The target is an FAD-binding FR-type domain-containing protein from the Microgenomates group.

Target sequence: MQLTVKDTKTESKDCFSLILEKPENFSFYPGQFLDIGSPREAGRIFSISSSPTERFIMLTIKLTSSSFNKKLQGLKKGDLVSSSHPAGTVVIDDSSPIVFLSGGIGIAPHRSMIKYAVDQKFSLPITLIYSNSDDDFIFKKELDEWVKQYPKLKIHYINTSKDGRLTEEKLQQLYPKPYTQHTGPSGQDPIFYLAGPPKMVDDFENILLSMGIDETSIRTDRFDGL

Starting minibinder: MTFAEAGEEFIEELRKTEGNKRLVRLLRKLIEAFGGEVSTPDEFRERLNSRTIALLREFARFLNREIFHALQKKMPAFAEVLQEVAPSR

The predicted pose of the binder on its target:
Amino acid sequence: MQLTVKDTKTESKDCFSLILEKPENFSFYPGQFLDIGSPREAGRIFSISSSPTERFIMLTIKLTSSSFNKKLQGLKKGDLVSSSHPAGTVVIDDSSPIVFLSGGIGIAPHRSMIKYAVDQKFSLPITLIYSNSDDDFIFKKELDEWVKQYPKLKIHYINTSKDGRLTEEKLQQLYPKPYTQHTGPSGQDPIFYLAGPPKMVDDFENILLSMGIDETSIRTDRFDGL
Amino acid sequence: MTFAEAGEEFIEELRKTEGNKRLVRLLRKLIEAFGGEVSTPDEFRERLNSRTIALLREFARFLNREIFHALQKKMPAFAEVLQEVAPSR
Repeated sequence: MQLTVKDTKTESKDCFSLILEKPENFSFYPGQFLDIGSPREAGRIFSISSSPTERFIMLTIKLTSSSFNKKLQGLKKGDLVSSSHPAGTVVIDDSSPIVFLSGGIGIAPHRSMIKYAVDQKFSLPITLIYSNSDDDFIFKKELDEWVKQYPKLKIHYINTSKDGRLTEEKLQQLYPKPYTQHTGPSGQDPIFYLAGPPKMVDDFENILLSMGIDETSIRTDRFDGL
Repeated sequence: MTFAEAGEEFIEELRKTEGNKRLVRLLRKLIEAFGGEVSTPDEFRERLNSRTIALLREFARFLNREIFHALQKKMPAFAEVLQEVAPSR
């Protein structure tokens, strides 16, 4: 399909958002992605960072030196972009408490999921553990505002340059033990959504498994530098 | 290509990355459960049952966006049906 550029927005020194006009029949689940410039350029997938409840499609893109990435950086209002239909099976689930472990640009699909949960008024706890290499947390202003709108949303910002990498000990401090007990029909085990650089996602997953979290409760998305 | 033919080629790609052993095991179970001769979306849909749906949902939990995108290219009929079933709660 063809999508029209509505705007572009600098998010940080190394990320920008491409804002696209949302077609009338455009539907997707939070966590899904688009293949941009398809079919000729493999590995050009971007998670949708906007929620289905928003009136636009947003893709949040890490700056690279590739010719394709530079072409995206040069897009202006009214330009056309070729796109796939929405795809992906790692999508938000509202049946259990949710824990997001986001690393850097991995926040993109989690922004879509969190905004959707806020707008749809999910009733279960949501915890975001947002790891970044500096204090430039993209979407922080929006995220902090959404905490005011959804009392069960908790956000922990981790600057790895100051605080070190997330450890099992630190995670237990931020998200204490009720996630390790199975009690009644309430679905008390949370679903963990991990997204970010492959090594960071692997490290997060290994921490969760060592804590006794069931692998079926873990959803991963690795952003390996397409 | 049949499900078995495309599936075995995809398994060889998955084996190149450490940590994909569970995906390989589940995809082999899916090939067995659907039958390796299946090749069209309607053939996959005709073979949906409680076992195949449960296997699809289990498999989908371990698919990141890169692997799912590669799956769409290699096995578009399977990926279509997987995406119809797996997002359901």

All structures and binding effects described here are inferred by computation, not observed in experiments.

The first variant, R65M+F68W, is predicted to impair binding severely. In the starting binder, Arg65 lies against the target's Phe33, Ile45, Asp221 and Phe223 and hydrogen-bonds to Ser47, while the binder's Phe68 covers target Phe33 and the Ala87–Thr89 loop. The variant cannot be placed reliably on the target, so lost polar bonding and crowding by the larger ring are only possible explanations.

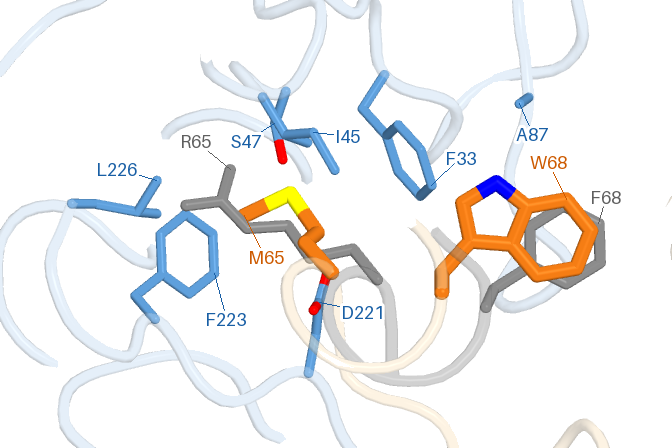
R65M+F68W near target Phe33, Ser47 and Asp221, with old side chains gray, new ones orange and target residues blue. Each close-up shows one of several predicted models, with close polar atoms joined by dashes; the text counts only contacts that most of the models share.

G19S+L63A is predicted to improve binding greatly, and becomes the best design so far. The binder's Leu63 only grazes the target, whereas Ala63 hydrogen-bonds through its backbone to target Thr89. Position 19 makes no lasting contact in either form. The smaller side chain at 63 may let its loop settle against the target, although the two edits are not tested separately.

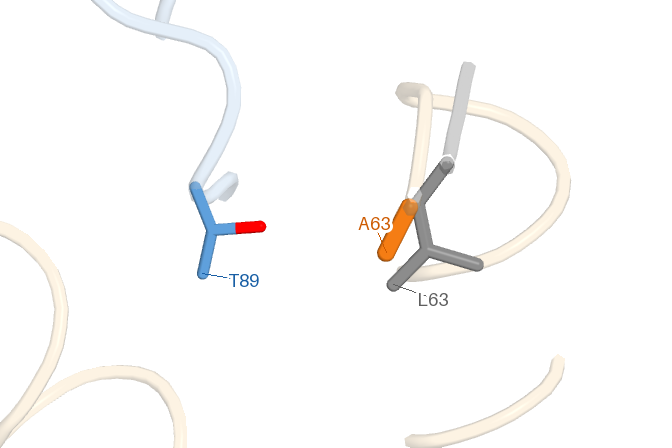
L63A beside target Thr89.

With Q72W+Q83S, binding is predicted to be greatly impaired. The binder's Gln83 reaches the backbone of target Pro86 and Gly88 with hydrogen bonds, and its Gln72 just brushes target Phe33 and Ala87. Serine may be too short, or tryptophan too bulky, but no dependable model of the complex emerges to distinguish these ideas.

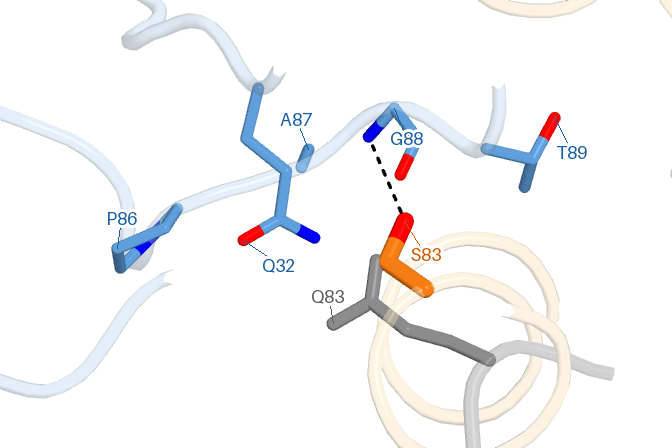
Q83S near target Gln32 and the Pro86–Thr89 loop.

A60M+L82H is also predicted to impair binding sharply. The binder's Ala60 and Leu82 both rest on target Thr89, and Ala60 adds a backbone hydrogen bond. A longer chain and a polar ring could disturb this fit, though the variant's position is too uncertain to show how.

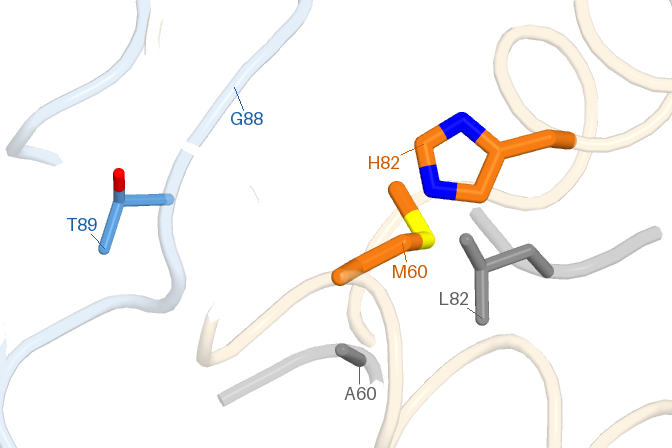
A60M+L82H around target Gly88 and Thr89.

The prediction for A60G+R61K is improved binding, and both edits are carried forward. The binder's Gly60 keeps the backbone hydrogen bond to target Thr89 without alanine's packing. Its Lys61, like the arginine before it, lies against the positively charged target Arg219. Elsewhere, binder Pro87 gains contact with target Val91, while binder Ala63 loses its hydrogen bond. These mixed changes do not clearly explain the gain.

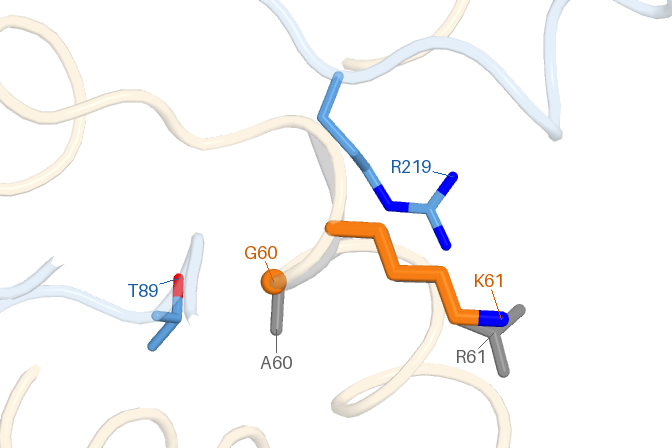
A60G+R61K beside target Thr89 and Arg219.

G60A+A63L, which restores the starting residues at both positions, is predicted to impair binding greatly. The binder's Ala60 regains its packing against target Thr89, Leu63 scarcely meets the target, and Arg65 loses a hydrogen bond to the backbone of target Ile45. Taken with G19S+L63A, this suggests that leucine suits the binder's loop poorly, without isolating its effect.

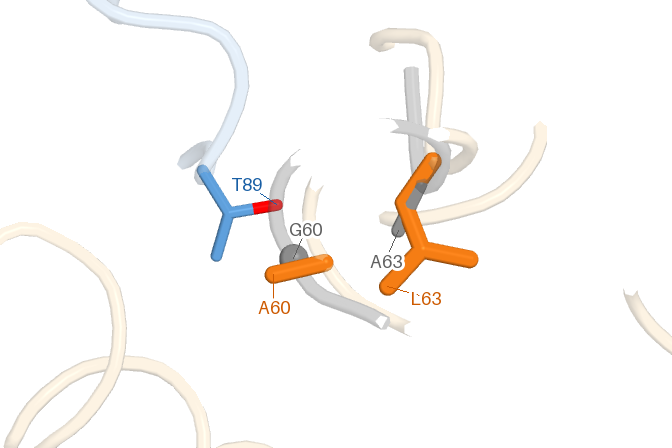
G60A+A63L beside target Thr89.

N64G+P87L is predicted to improve binding and becomes the best design so far. The binder's Leu87 keeps proline's contacts with target Tyr29 and Val91 and adds a backbone hydrogen bond to Tyr29, perhaps because leucine has the amide hydrogen that proline lacks. Its Gly64 largely gives up asparagine's contact with target Asp221. Farther away, binder Thr17 and Asn20 now hydrogen-bond to the backbone of target Leu226, and binder Ser19 to target Arg222. Either edit could underlie the gain.

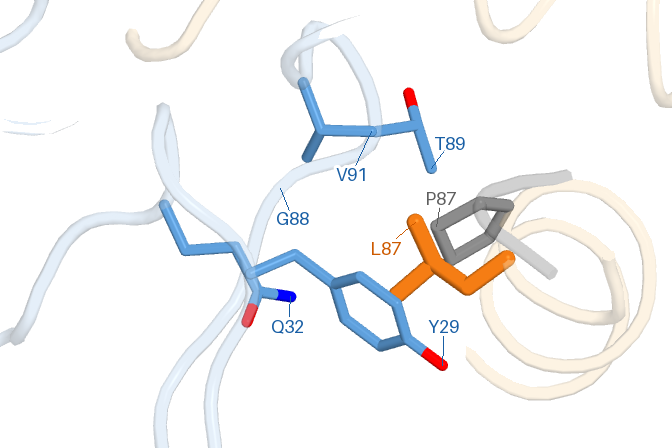
P87L near target Tyr29 and Val91.

For R65H+F68N, the prediction is impaired binding. The binder's His65 hydrogen-bonds to target Gly31, Ser47 and Asp221 but loses arginine's contact with Ile45. Its Asn68 bonds to target Thr89 but covers less of that loop than phenylalanine. The bonds from binder residues 17, 19 and 20 also disappear. The new polar contacts apparently cannot make up for these losses.

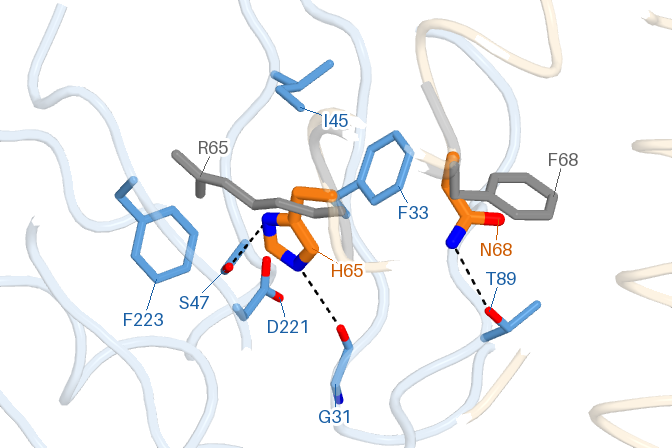
R65H+F68N among target Gly31, Phe33, Ser47, Thr89 and Asp221.

R25Y+F62K is predicted to impair binding severely. The binder's Arg25 forms a salt bridge with target Glu215, and its Phe62 rests on target Thr216. Tyr25 finds no steady partner and Lys62 only skims the surface, while binder residues 17, 19 and 20 again lose their bonds. Both the charge pair and the aromatic packing may matter at this target helix.

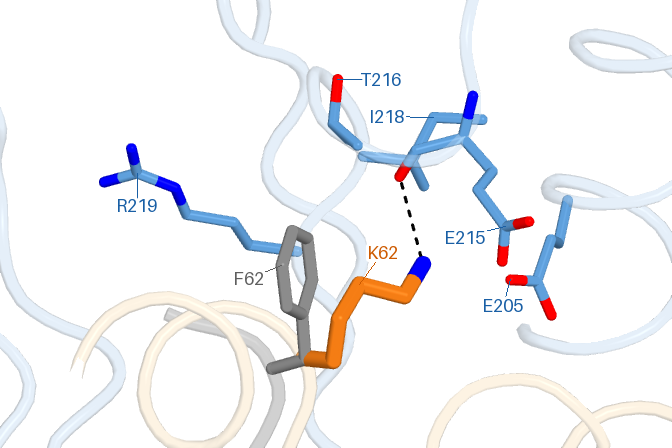
F62K near target Glu205, Glu215 and Thr216.

Binding is likewise predicted to be impaired by R65M+H69M, though less drastically. Both methionines lie against target Phe33 and Ile45, but the hydrogen bonds from binder Arg65 to target Ser47 and from binder His69 to target Asp35 vanish, as do those from binder residues 17, 19 and 20. This patch seems to prefer side chains that combine packing with polar bonding.

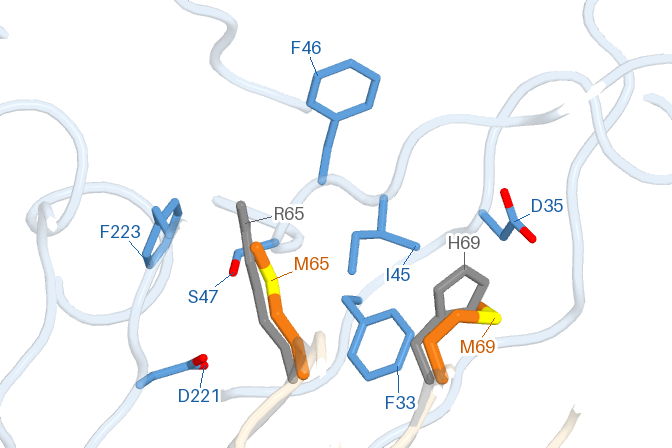
R65M+H69M against target Phe33, Asp35, Ile45 and Ser47.

G60Q+K73Y leaves predicted binding about the same and is not kept. The binder's Gln60 preserves the backbone bond to target Thr89, and its Tyr73 hydrogen-bonds to target Asp35, where lysine has no steady contact. Binder Phe62 meanwhile leaves target Thr216, so gains and losses may cancel. Position 60 evidently can accommodate a long side chain in this setting.

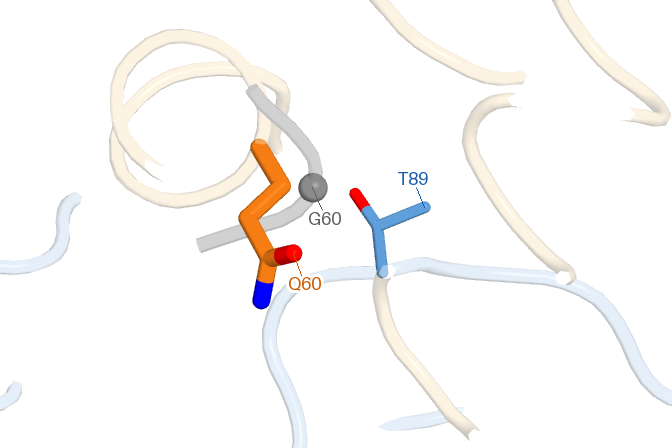
G60Q beside target Thr89.

R65N+Q83V is predicted to impair binding. The binder's Asn65 hydrogen-bonds to target Gly31, Ser47 and Asp221, but no longer spans to Ile45 and Phe223. Its Val83 loses glutamine's bond to target Gly88 and most of the surrounding packing. Insufficient reach is a plausible fault at both positions.

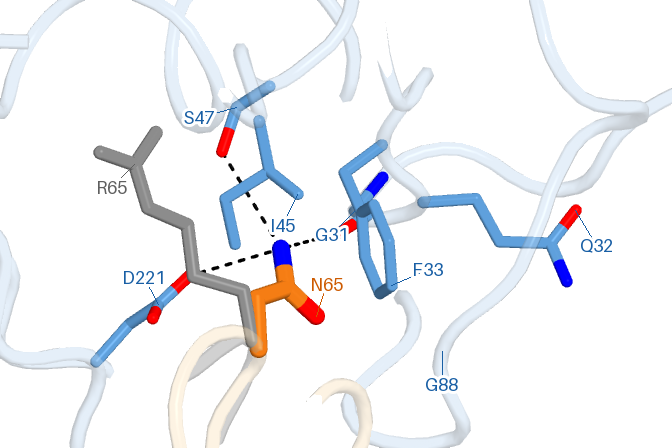
R65N among target Gly31, Phe33, Ile45, Ser47 and Asp221.

No appreciable change in binding is predicted for A6G+V24I, and the best design so far stands. Neither binder position has a lasting contact with the target before or after the edits.

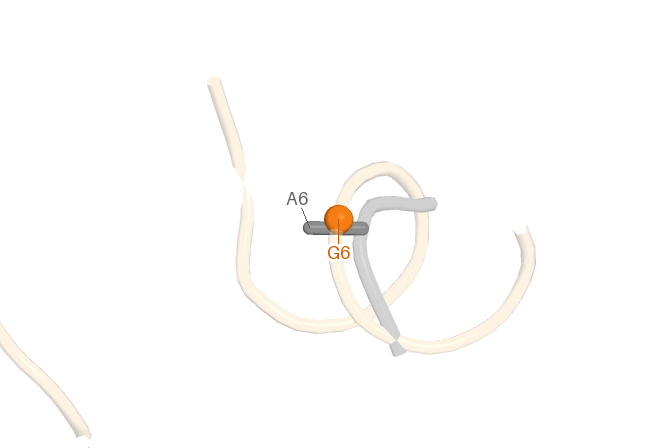
A6G, with no target residue near enough to be drawn.

K61L+L87P is predicted to impair binding. The binder's Leu61 stays against target Arg219 and removes a pairing of like charges, which might be expected to help. Its Pro87, however, forfeits the backbone hydrogen bond to target Tyr29. Together with N64G+P87L, this points toward leucine at 87, although the edit at 61 may contribute.

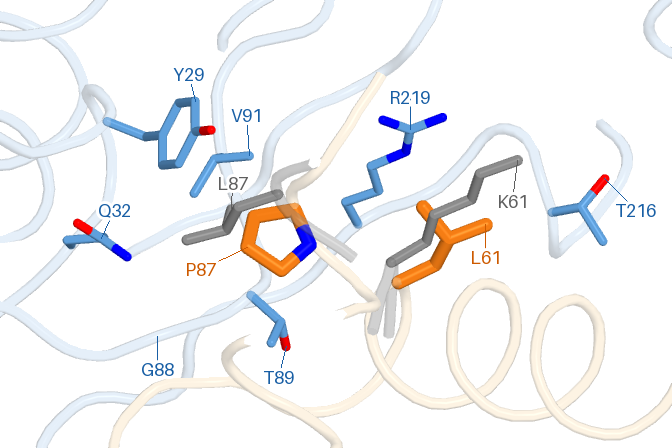
K61L+L87P near target Arg219, Tyr29 and Val91.

With R22K+I67T, predicted binding is essentially unchanged, and the edits are set aside. The binder's Lys22 trades arginine's contact with target Thr216 for packing against Glu215 and a hydrogen bond to its backbone. Binder Thr67 loses isoleucine's contact with target Leu226. The bonds from binder Thr17 and Asn20 go too, suggesting that they are dispensable.

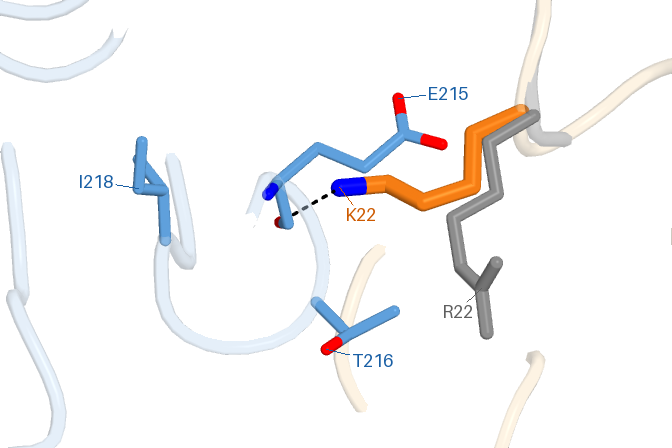
R22K near target Glu215, Thr216 and Ile218.

The best design overall carries G19S+A60G+R61K+L63A+N64G+P87L, a combination predicted to improve binding greatly over the start.

Final sequence: MTFAEAGEEFIEELRKTESNKRLVRLLRKLIEAFGGEVSTPDEFRERLNSRTIALLREFGKFAGREIFHALQKKMPAFAEVLQEVALSR

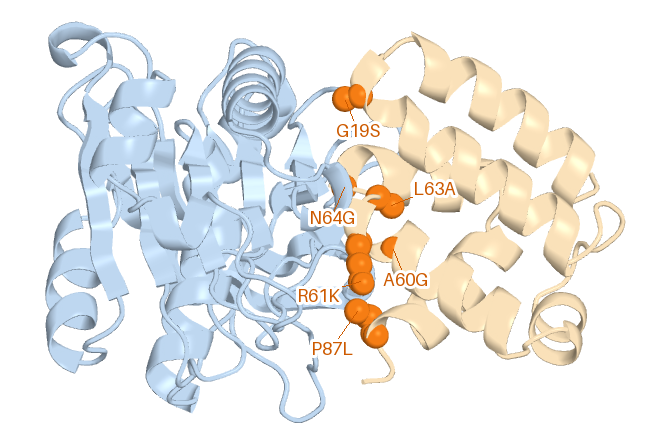
The final complex, with the target pale blue, the binder pale orange and side chains that differ from the start as orange spheres.

The predictions favor a binder that covers the target's surface around Phe33 and Ile45 while bonding to the polar groups beside it. In the binder, this means a long, hydrogen-bonding arginine at 65, a phenyl ring at 68 and a histidine at 69 that reaches target Asp35. Along the target's Ala87–Thr89 loop, they favor glutamine at binder position 83 and a backbone hydrogen bond from 60, with small residues in the binder's loop at 63 and 64. At the margins, binder Leu87 suits target Tyr29 and Val91, while a positive charge at binder position 25 and an aromatic ring at 62 suit target Glu215 and Thr216.

Because the edits come in pairs, each preference is an inference. Within that limit, the predictions argue against shorter or nonpolar replacements at binder positions 65 and 83, leucine at 63, proline at 87, and giving up broad packing for extra hydrogen bonds.